Student: The target is an HTH arsR-type domain-containing protein.

Target sequence: MKVKQTAKIFKALSNENRLELFLQIAQAEQASFEEPTCDGCFVQHIAAKLNLGAPTISHHLKELVNAELIHTEKAGKNVVARVNRETLQLVIALLKL

Starting minibinder: GDDALERLLKVLNEGFEEVRRAGEPPSREEIRRRLRRYAEERLGGIDDPELVDDLIEVYVNAYVIYRRLS

Co-folded model of the target and the binder:
Amino acid sequence: MKVKQTAKIFKALSNENRLELFLQIAQAEQASFEEPTCDGCFVQHIAAKLNLGAPTISHHLKELVNAELIHTEKAGKNVVARVNRETLQLVIALLKL
Amino acid sequence: GDDALERLLKVLNEGFEEVRRAGEPPSREEIRRRLRRYAEERLGGIDDPELVDDLIEVYVNAYVIYRRLS
């Protein structure tokens, strides 16, 4: 349902650190299109850049996944996060960004 | 469709435009206050205050981050 999905998106993005994490994931993914390897796409690298501890990052990632804003996948012991482009376009349209 | 959500978004986008035009960057608290007041004045009793608060926080957070990155 459109209202329920929108509420999940807003809840997920209402925390300043979680919004910043989402934006940094989007930036890292954009950079990886320009270079084949992207150590910056690993969640741990992004978390260090933002000075966020591992439990905080894990909670934020769960909220972002629940809102369908990102997908995560394992790469060995690391986690890679990628933006859900359909959801990103919805956010851009809703907030006139 | 959900006309109430669409009206809320339209009103908050208008209020947010006024925030972005402010000469001095407002604090997070001032942005919250302005947007909440703007919505209350124009929508007259929104039935889902948690959704309104969450949406306002998205605007506040986006503005603060955008200003820092620009």

All structures and effects on binding here are computed predictions, not measurements.

The first step is p.Asp54Tyr/p.Asn61Asp/p.Val64Gln in the binder. What happens?

Tutor: Asp54 rests against the target's Phe10 and Lys11. Asn61 hydrogen-bonds to the backbone of target Ser14 and touches Glu16, which Val64 grazes. The variant ranks worse and cannot be placed reliably. Losing Asn61's hydrogen-bond donor may matter, but any of the three substitutions could contribute.

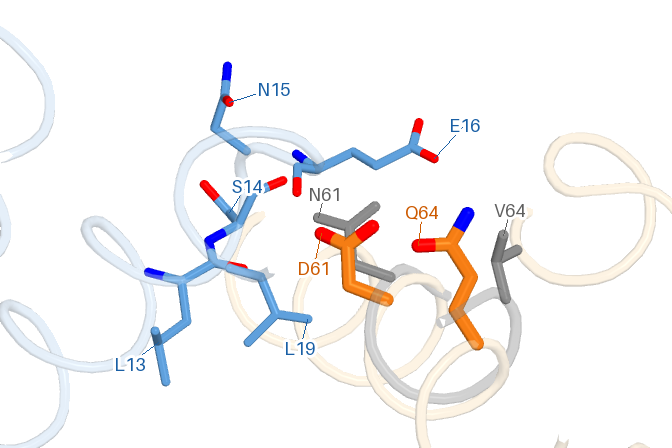
Substitutions p.Asn61Asp/p.Val64Gln overlaid on the earlier pose near target Ser14 and Glu16, with old side chains gray, new ones orange and target residues blue. These views use one predicted model apiece and draw its polar contacts as dashes; the description keeps to bonds found in a majority of the models.

Student: What about p.Leu9Val/p.Tyr59His/p.Ala62Leu?

Tutor: Leu9 contacts target Phe10 and Leu94, Tyr59 meets target Leu95, and Ala62 just reaches target Leu19. Predicted binding is much stronger, and this becomes the template for further steps. Val9 keeps both partners, His59 only brushes Leu95, and Leu62 settles against Leu19. Binder Asn13 shifts its packing from target Lys96 to Leu95. Better hydrophobic filling by Leu62 is plausible, though no substitution is tested alone.

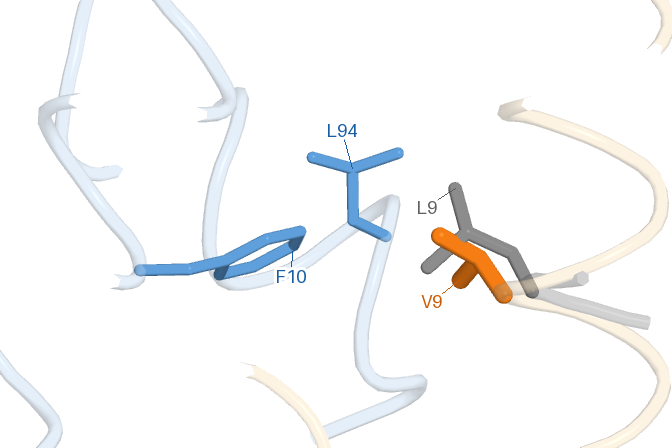
Substitution p.Leu9Val beside target Phe10 and Leu94.

Student: How does p.Glu57Tyr fare?

Tutor: Glu57 lies against target Ser14. The substitution is strongly disfavored by the calculation, leaving no dependable binding pose. The ring may be too bulky for this spot.

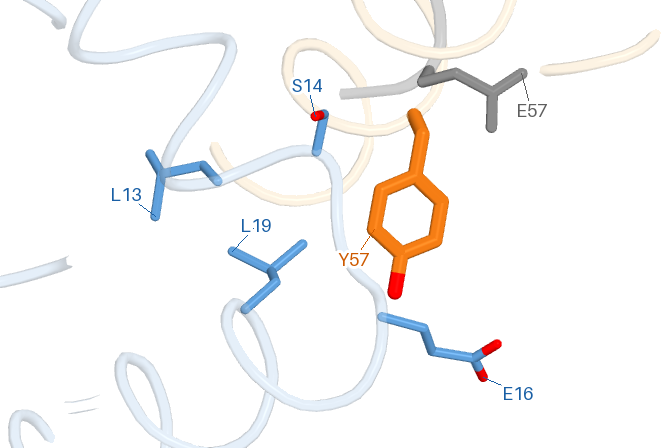
Substitution p.Glu57Tyr near target Leu13, Ser14, Glu16 and Leu19.

Student: And p.Val58Glu/p.His59Arg/p.Arg68Glu?

Tutor: Val58 sits on target Phe10 and Leu13, His59 grazes target Leu95, and Arg68 forms salt bridges with target Glu16 and Glu20. This ranks far worse, and its placement is uncertain. Burying a charge among hydrophobic residues and facing acids with another acid are both likely costs.

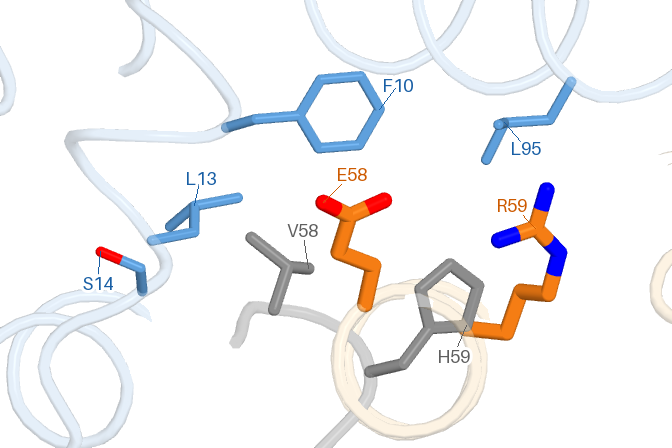
Substitutions p.Val58Glu/p.His59Arg near target Phe10, Leu13 and Leu95.

Student: What does p.Arg28Glu do?

Tutor: Arg28, on the binder's second helix, makes a salt bridge with target Glu16. Predicted affinity is much lower, with no reliable pose. Reversing the charge probably removes an important attraction and may add repulsion.

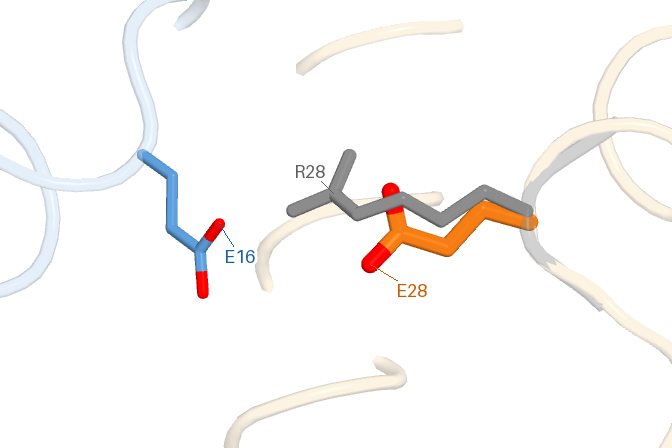
Substitution p.Arg28Glu overlaid on the earlier pose beside target Glu16.

Student: What about p.Asp47Gly?

Tutor: Asp47 sits in a binder loop without lasting target contact. Predicted binding is improved, so Gly47 joins the template. It makes no steady contact either, and binder Asn13 stops packing against target Leu95. The contacts do not explain the gain; perhaps glycine eases the loop's turn.

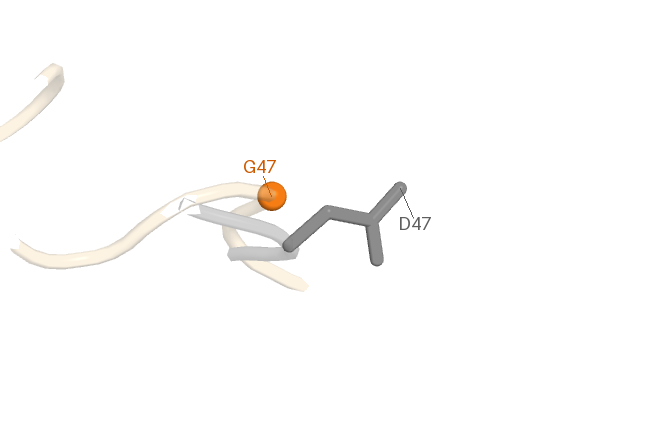
Substitution p.Asp47Gly, with no target residue close enough to draw.

Student: How about p.Asp2Leu/p.Asp54Thr/p.Ile65Phe?

Tutor: Asp2 brushes target Met1 and Val3, while Asp54 meets target Phe10, Lys11 and Ser14. Ile65 nestles among target Glu16, Leu19, Glu20 and Leu23. Predicted binding is far weaker, and no clear pose emerges. Phenylalanine may crowd Ile65's site, although the other substitutions could also be responsible.

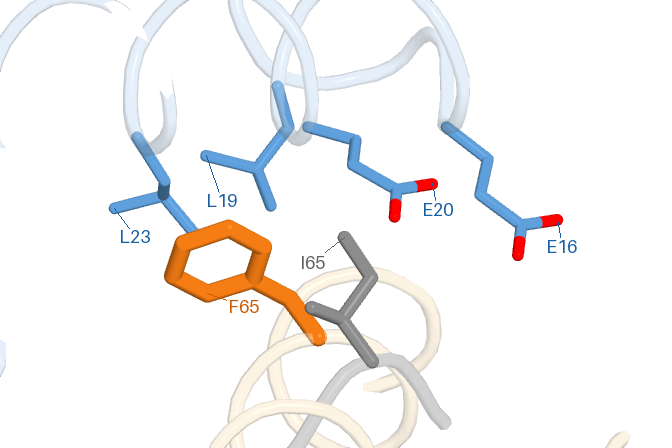
Substitution p.Ile65Phe overlaid on the earlier pose among target Glu16, Leu19, Glu20 and Leu23.

Student: And p.Leu5Phe/p.Glu6Ser/p.Leu62Phe?

Tutor: On the binder's first helix, Leu5 touches target Met1, Val3 and Thr6, and Glu6 also meets Met1. On its third, Leu62 contacts target Leu19. The calculation heavily disfavors this step and gives no trustworthy placement. The rings may not fit where the leucines do, but their effects cannot be separated from serine's.

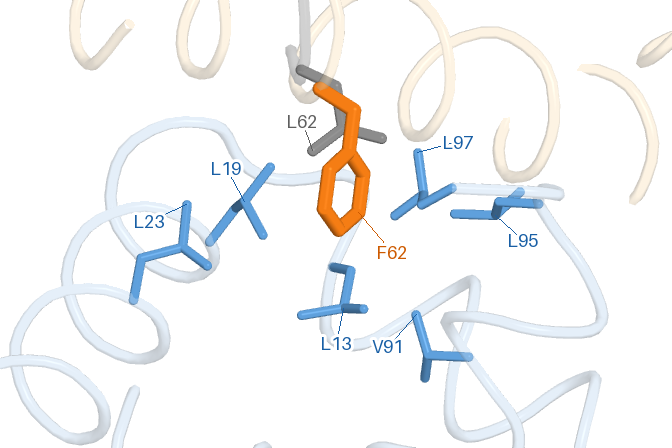
Substitution p.Leu62Phe near target Leu13, Leu19, Leu23 and Leu95.

Student: What happens with p.Val64Met?

Tutor: Val64 only skims target Glu16. Predicted binding is essentially unchanged, so the template keeps valine. Methionine skims the same residue, apparently gaining nothing from its length.

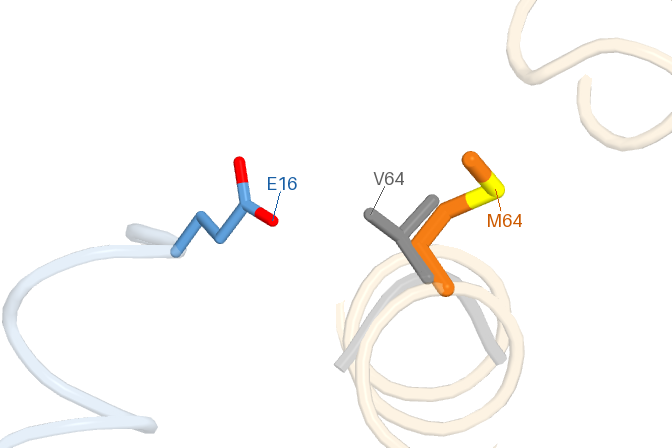
Substitution p.Val64Met beside target Glu16.

Student: And with p.Lys10Arg?

Tutor: Binder Lys10, on the first helix, has no persistent target partner. The variant ranks about the same and is not kept. Arginine finds no partner either and preserves the charge, which probably explains the tolerance.

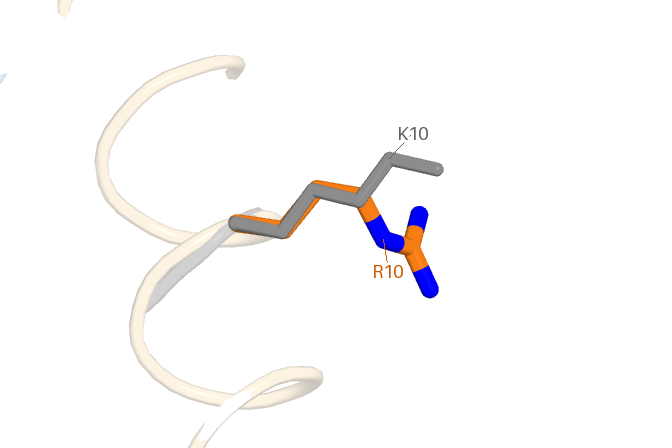
Substitution p.Lys10Arg, with no target residue near enough to show.

Student: What does p.Asn61Val do?

Tutor: In the template, Asn61 hydrogen-bonds to the backbone of target Leu13 and Ser14 and leans on Glu16. Predicted binding is sharply reduced, with no well-defined pose. Valine, like the earlier aspartate, lacks a side-chain amide, suggesting that this site needs its hydrogen-bond donor.

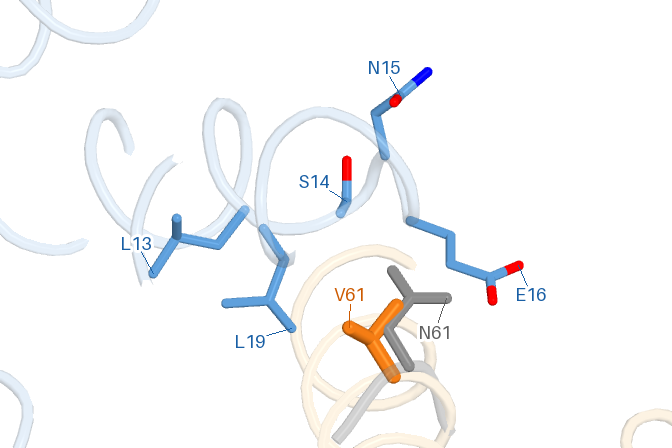
Substitution p.Asn61Val overlaid on the earlier pose near target Leu13, Ser14 and Glu16.

Student: How does p.Arg28Gln compare with the template?

Tutor: It again replaces the arginine paired with target Glu16. It ranks far worse and cannot be positioned with confidence. Since neutral glutamine and acidic glutamate both fare badly, the lost salt bridge is a likelier explanation than repulsion alone.

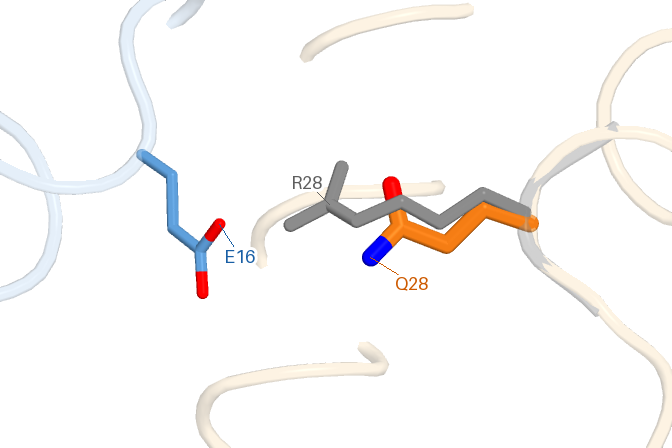
Substitution p.Arg28Gln overlaid on the earlier pose beside target Glu16.

Student: What about p.Leu51Trp?

Tutor: Leu51, early in the binder's third helix, fits against target Ala7 and Phe10. Predicted affinity is far lower, and the pose is unresolved. Tryptophan is also hydrophobic, so its size or shape is the probable obstacle.

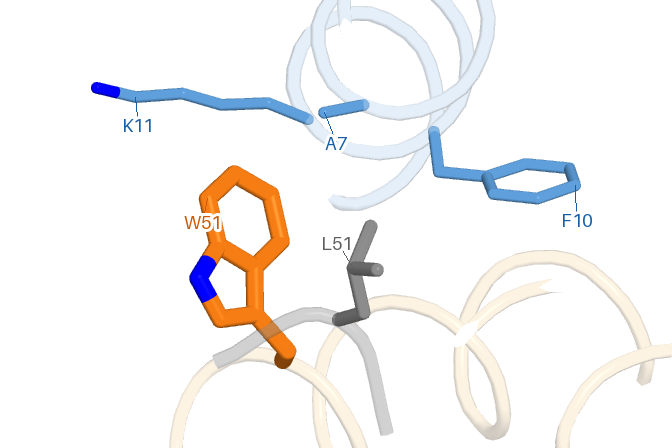
Substitution p.Leu51Trp near target Ala7, Phe10 and Lys11.

Student: And p.Asp2Glu/p.Pro25Arg/p.Tyr66Arg?

Tutor: Asp2 lightly touches target Met1 and Val3, Pro25 lies in a loop without steady contact, and Tyr66 grazes target Leu97. This step is favored by the calculation, and all three substitutions enter the template. Glu2 brushes target Lys2 as well as Met1 and Val3, while neither arginine holds a target contact. Attraction to Lys2 might help, but such faint contacts do not establish the cause.

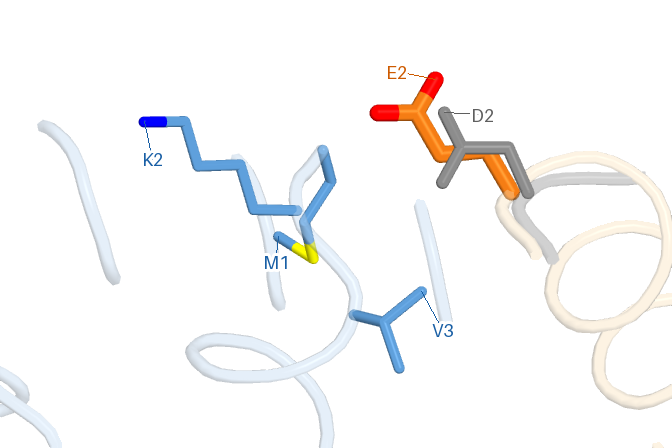
Substitution p.Asp2Glu near target Met1, Lys2 and Val3.

Student: What does p.Gly1Ser do?

Tutor: Gly1, at the binder's tip, just reaches target Val3. Predicted affinity stays about level, and glycine is retained. Serine makes the same marginal contact, so the tip seems to contribute little.

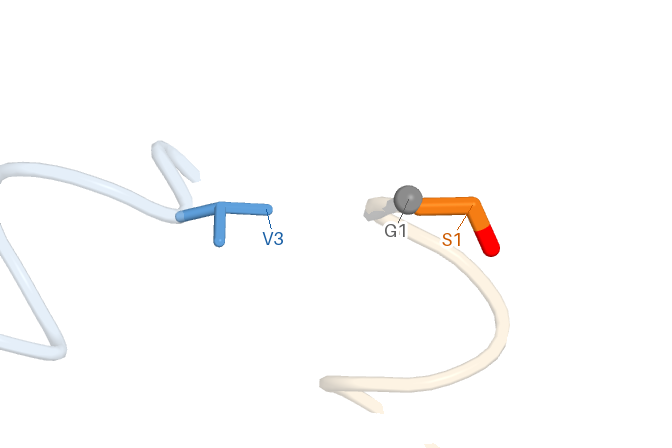
Substitution p.Gly1Ser beside target Val3.

Student: And the combination p.Gly1Ser/p.Asp3Ala/p.Glu24Arg?

Tutor: Gly1 grazes target Val3, while binder Asp3 and Glu24 have no stable target partners. Predicted binding is again about unchanged, and the template stands. Ser1 still grazes Val3, and Ala3 and Arg24 stay unengaged, presumably too peripheral to matter.

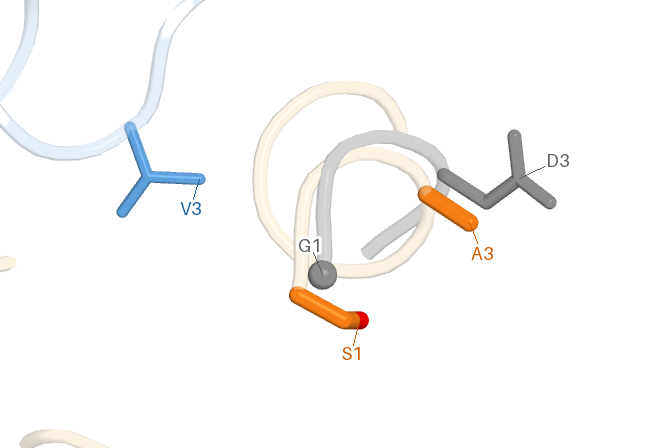
Substitutions p.Gly1Ser/p.Asp3Ala near target Val3.

Student: How about p.Arg68His?

Tutor: Arg68 pairs with target Glu16 and Glu20. Predicted binding is weaker. His68 holds no steady contact, and binder Ile65 loses its contact with Glu16. Histidine, shorter and mostly neutral, probably cannot sustain those salt bridges.

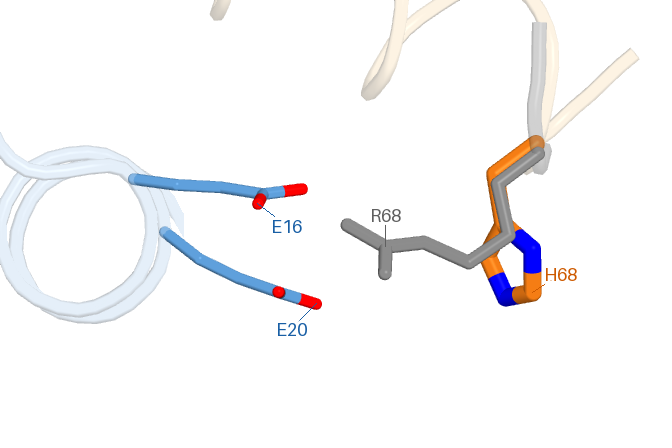
Substitution p.Arg68His near target Glu16 and Glu20.

Student: What happens with p.Leu5Tyr?

Tutor: Leu5 now rests on target Val3 and Thr6. The variant ranks far worse. Tyr5 keeps those partners, adds target Met1 and Phe10, and hydrogen-bonds to Thr6. However, binder Leu51 loses target Phe10, and binder Val58 loses target Leu95. The ring may gain its own contacts by displacing more valuable packing.

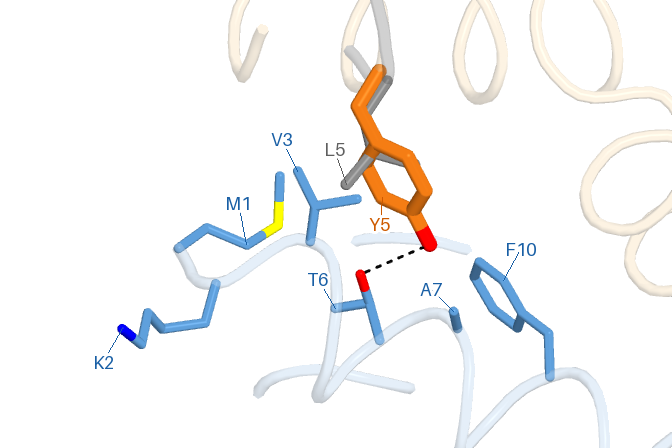
Substitution p.Leu5Tyr among target Met1, Val3, Thr6 and Phe10.

Student: Which design ranks best overall?

Tutor: The template carrying p.Asp2Glu/p.Leu9Val/p.Pro25Arg/p.Asp47Gly/p.Tyr59His/p.Ala62Leu/p.Tyr66Arg. It ranks far better than the start, and its interface is predicted with confidence.

Final sequence: GEDALERLVKVLNEGFEEVRRAGERPSREEIRRRLRRYAEERLGGIGDPELVDDLIEVHVNLYVIRRRLS

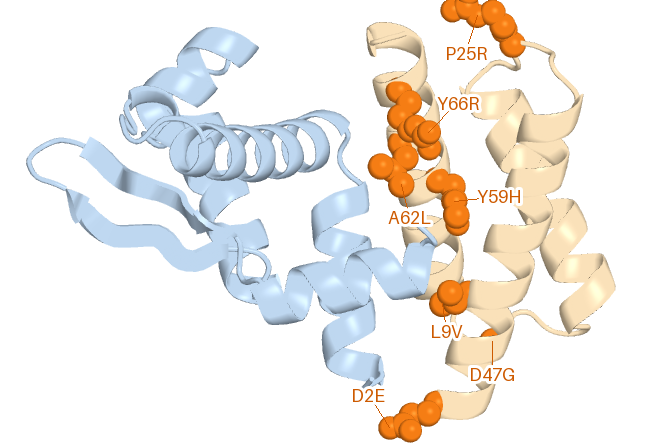
The final complex, with the target pale blue, the binder pale orange and side chains that differ from the start as orange spheres.

Student: So what does this target want from a binder?

Tutor: The predictions favor moderately sized aliphatic side chains against its hydrophobic surface. Binder Val9, Leu51, Leu55 and Val58 surround target Phe10, binder Leu5 covers target Val3 and Thr6, and binder Leu62 and Ile65 meet target Leu19.

They also favor specific polar partners: arginines at binder positions 28 and 68 for the target's acidic Glu16 and Glu20 patch, and asparagine at 61 for the backbone of target Leu13 and Ser14. Binder Asn13 also hydrogen-bonds to the backbone of target Leu94, though no step tests it.

By these predictions, avoid large aromatic rings at binder positions 5, 51 and 57, and avoid removing those arginines or the Asn61 amide. Rings at 54, 62 and 65 and a charge at 58 are suspect too, but appear only in combined steps. Extra contacts seem a poor trade when they disturb the packing already in place.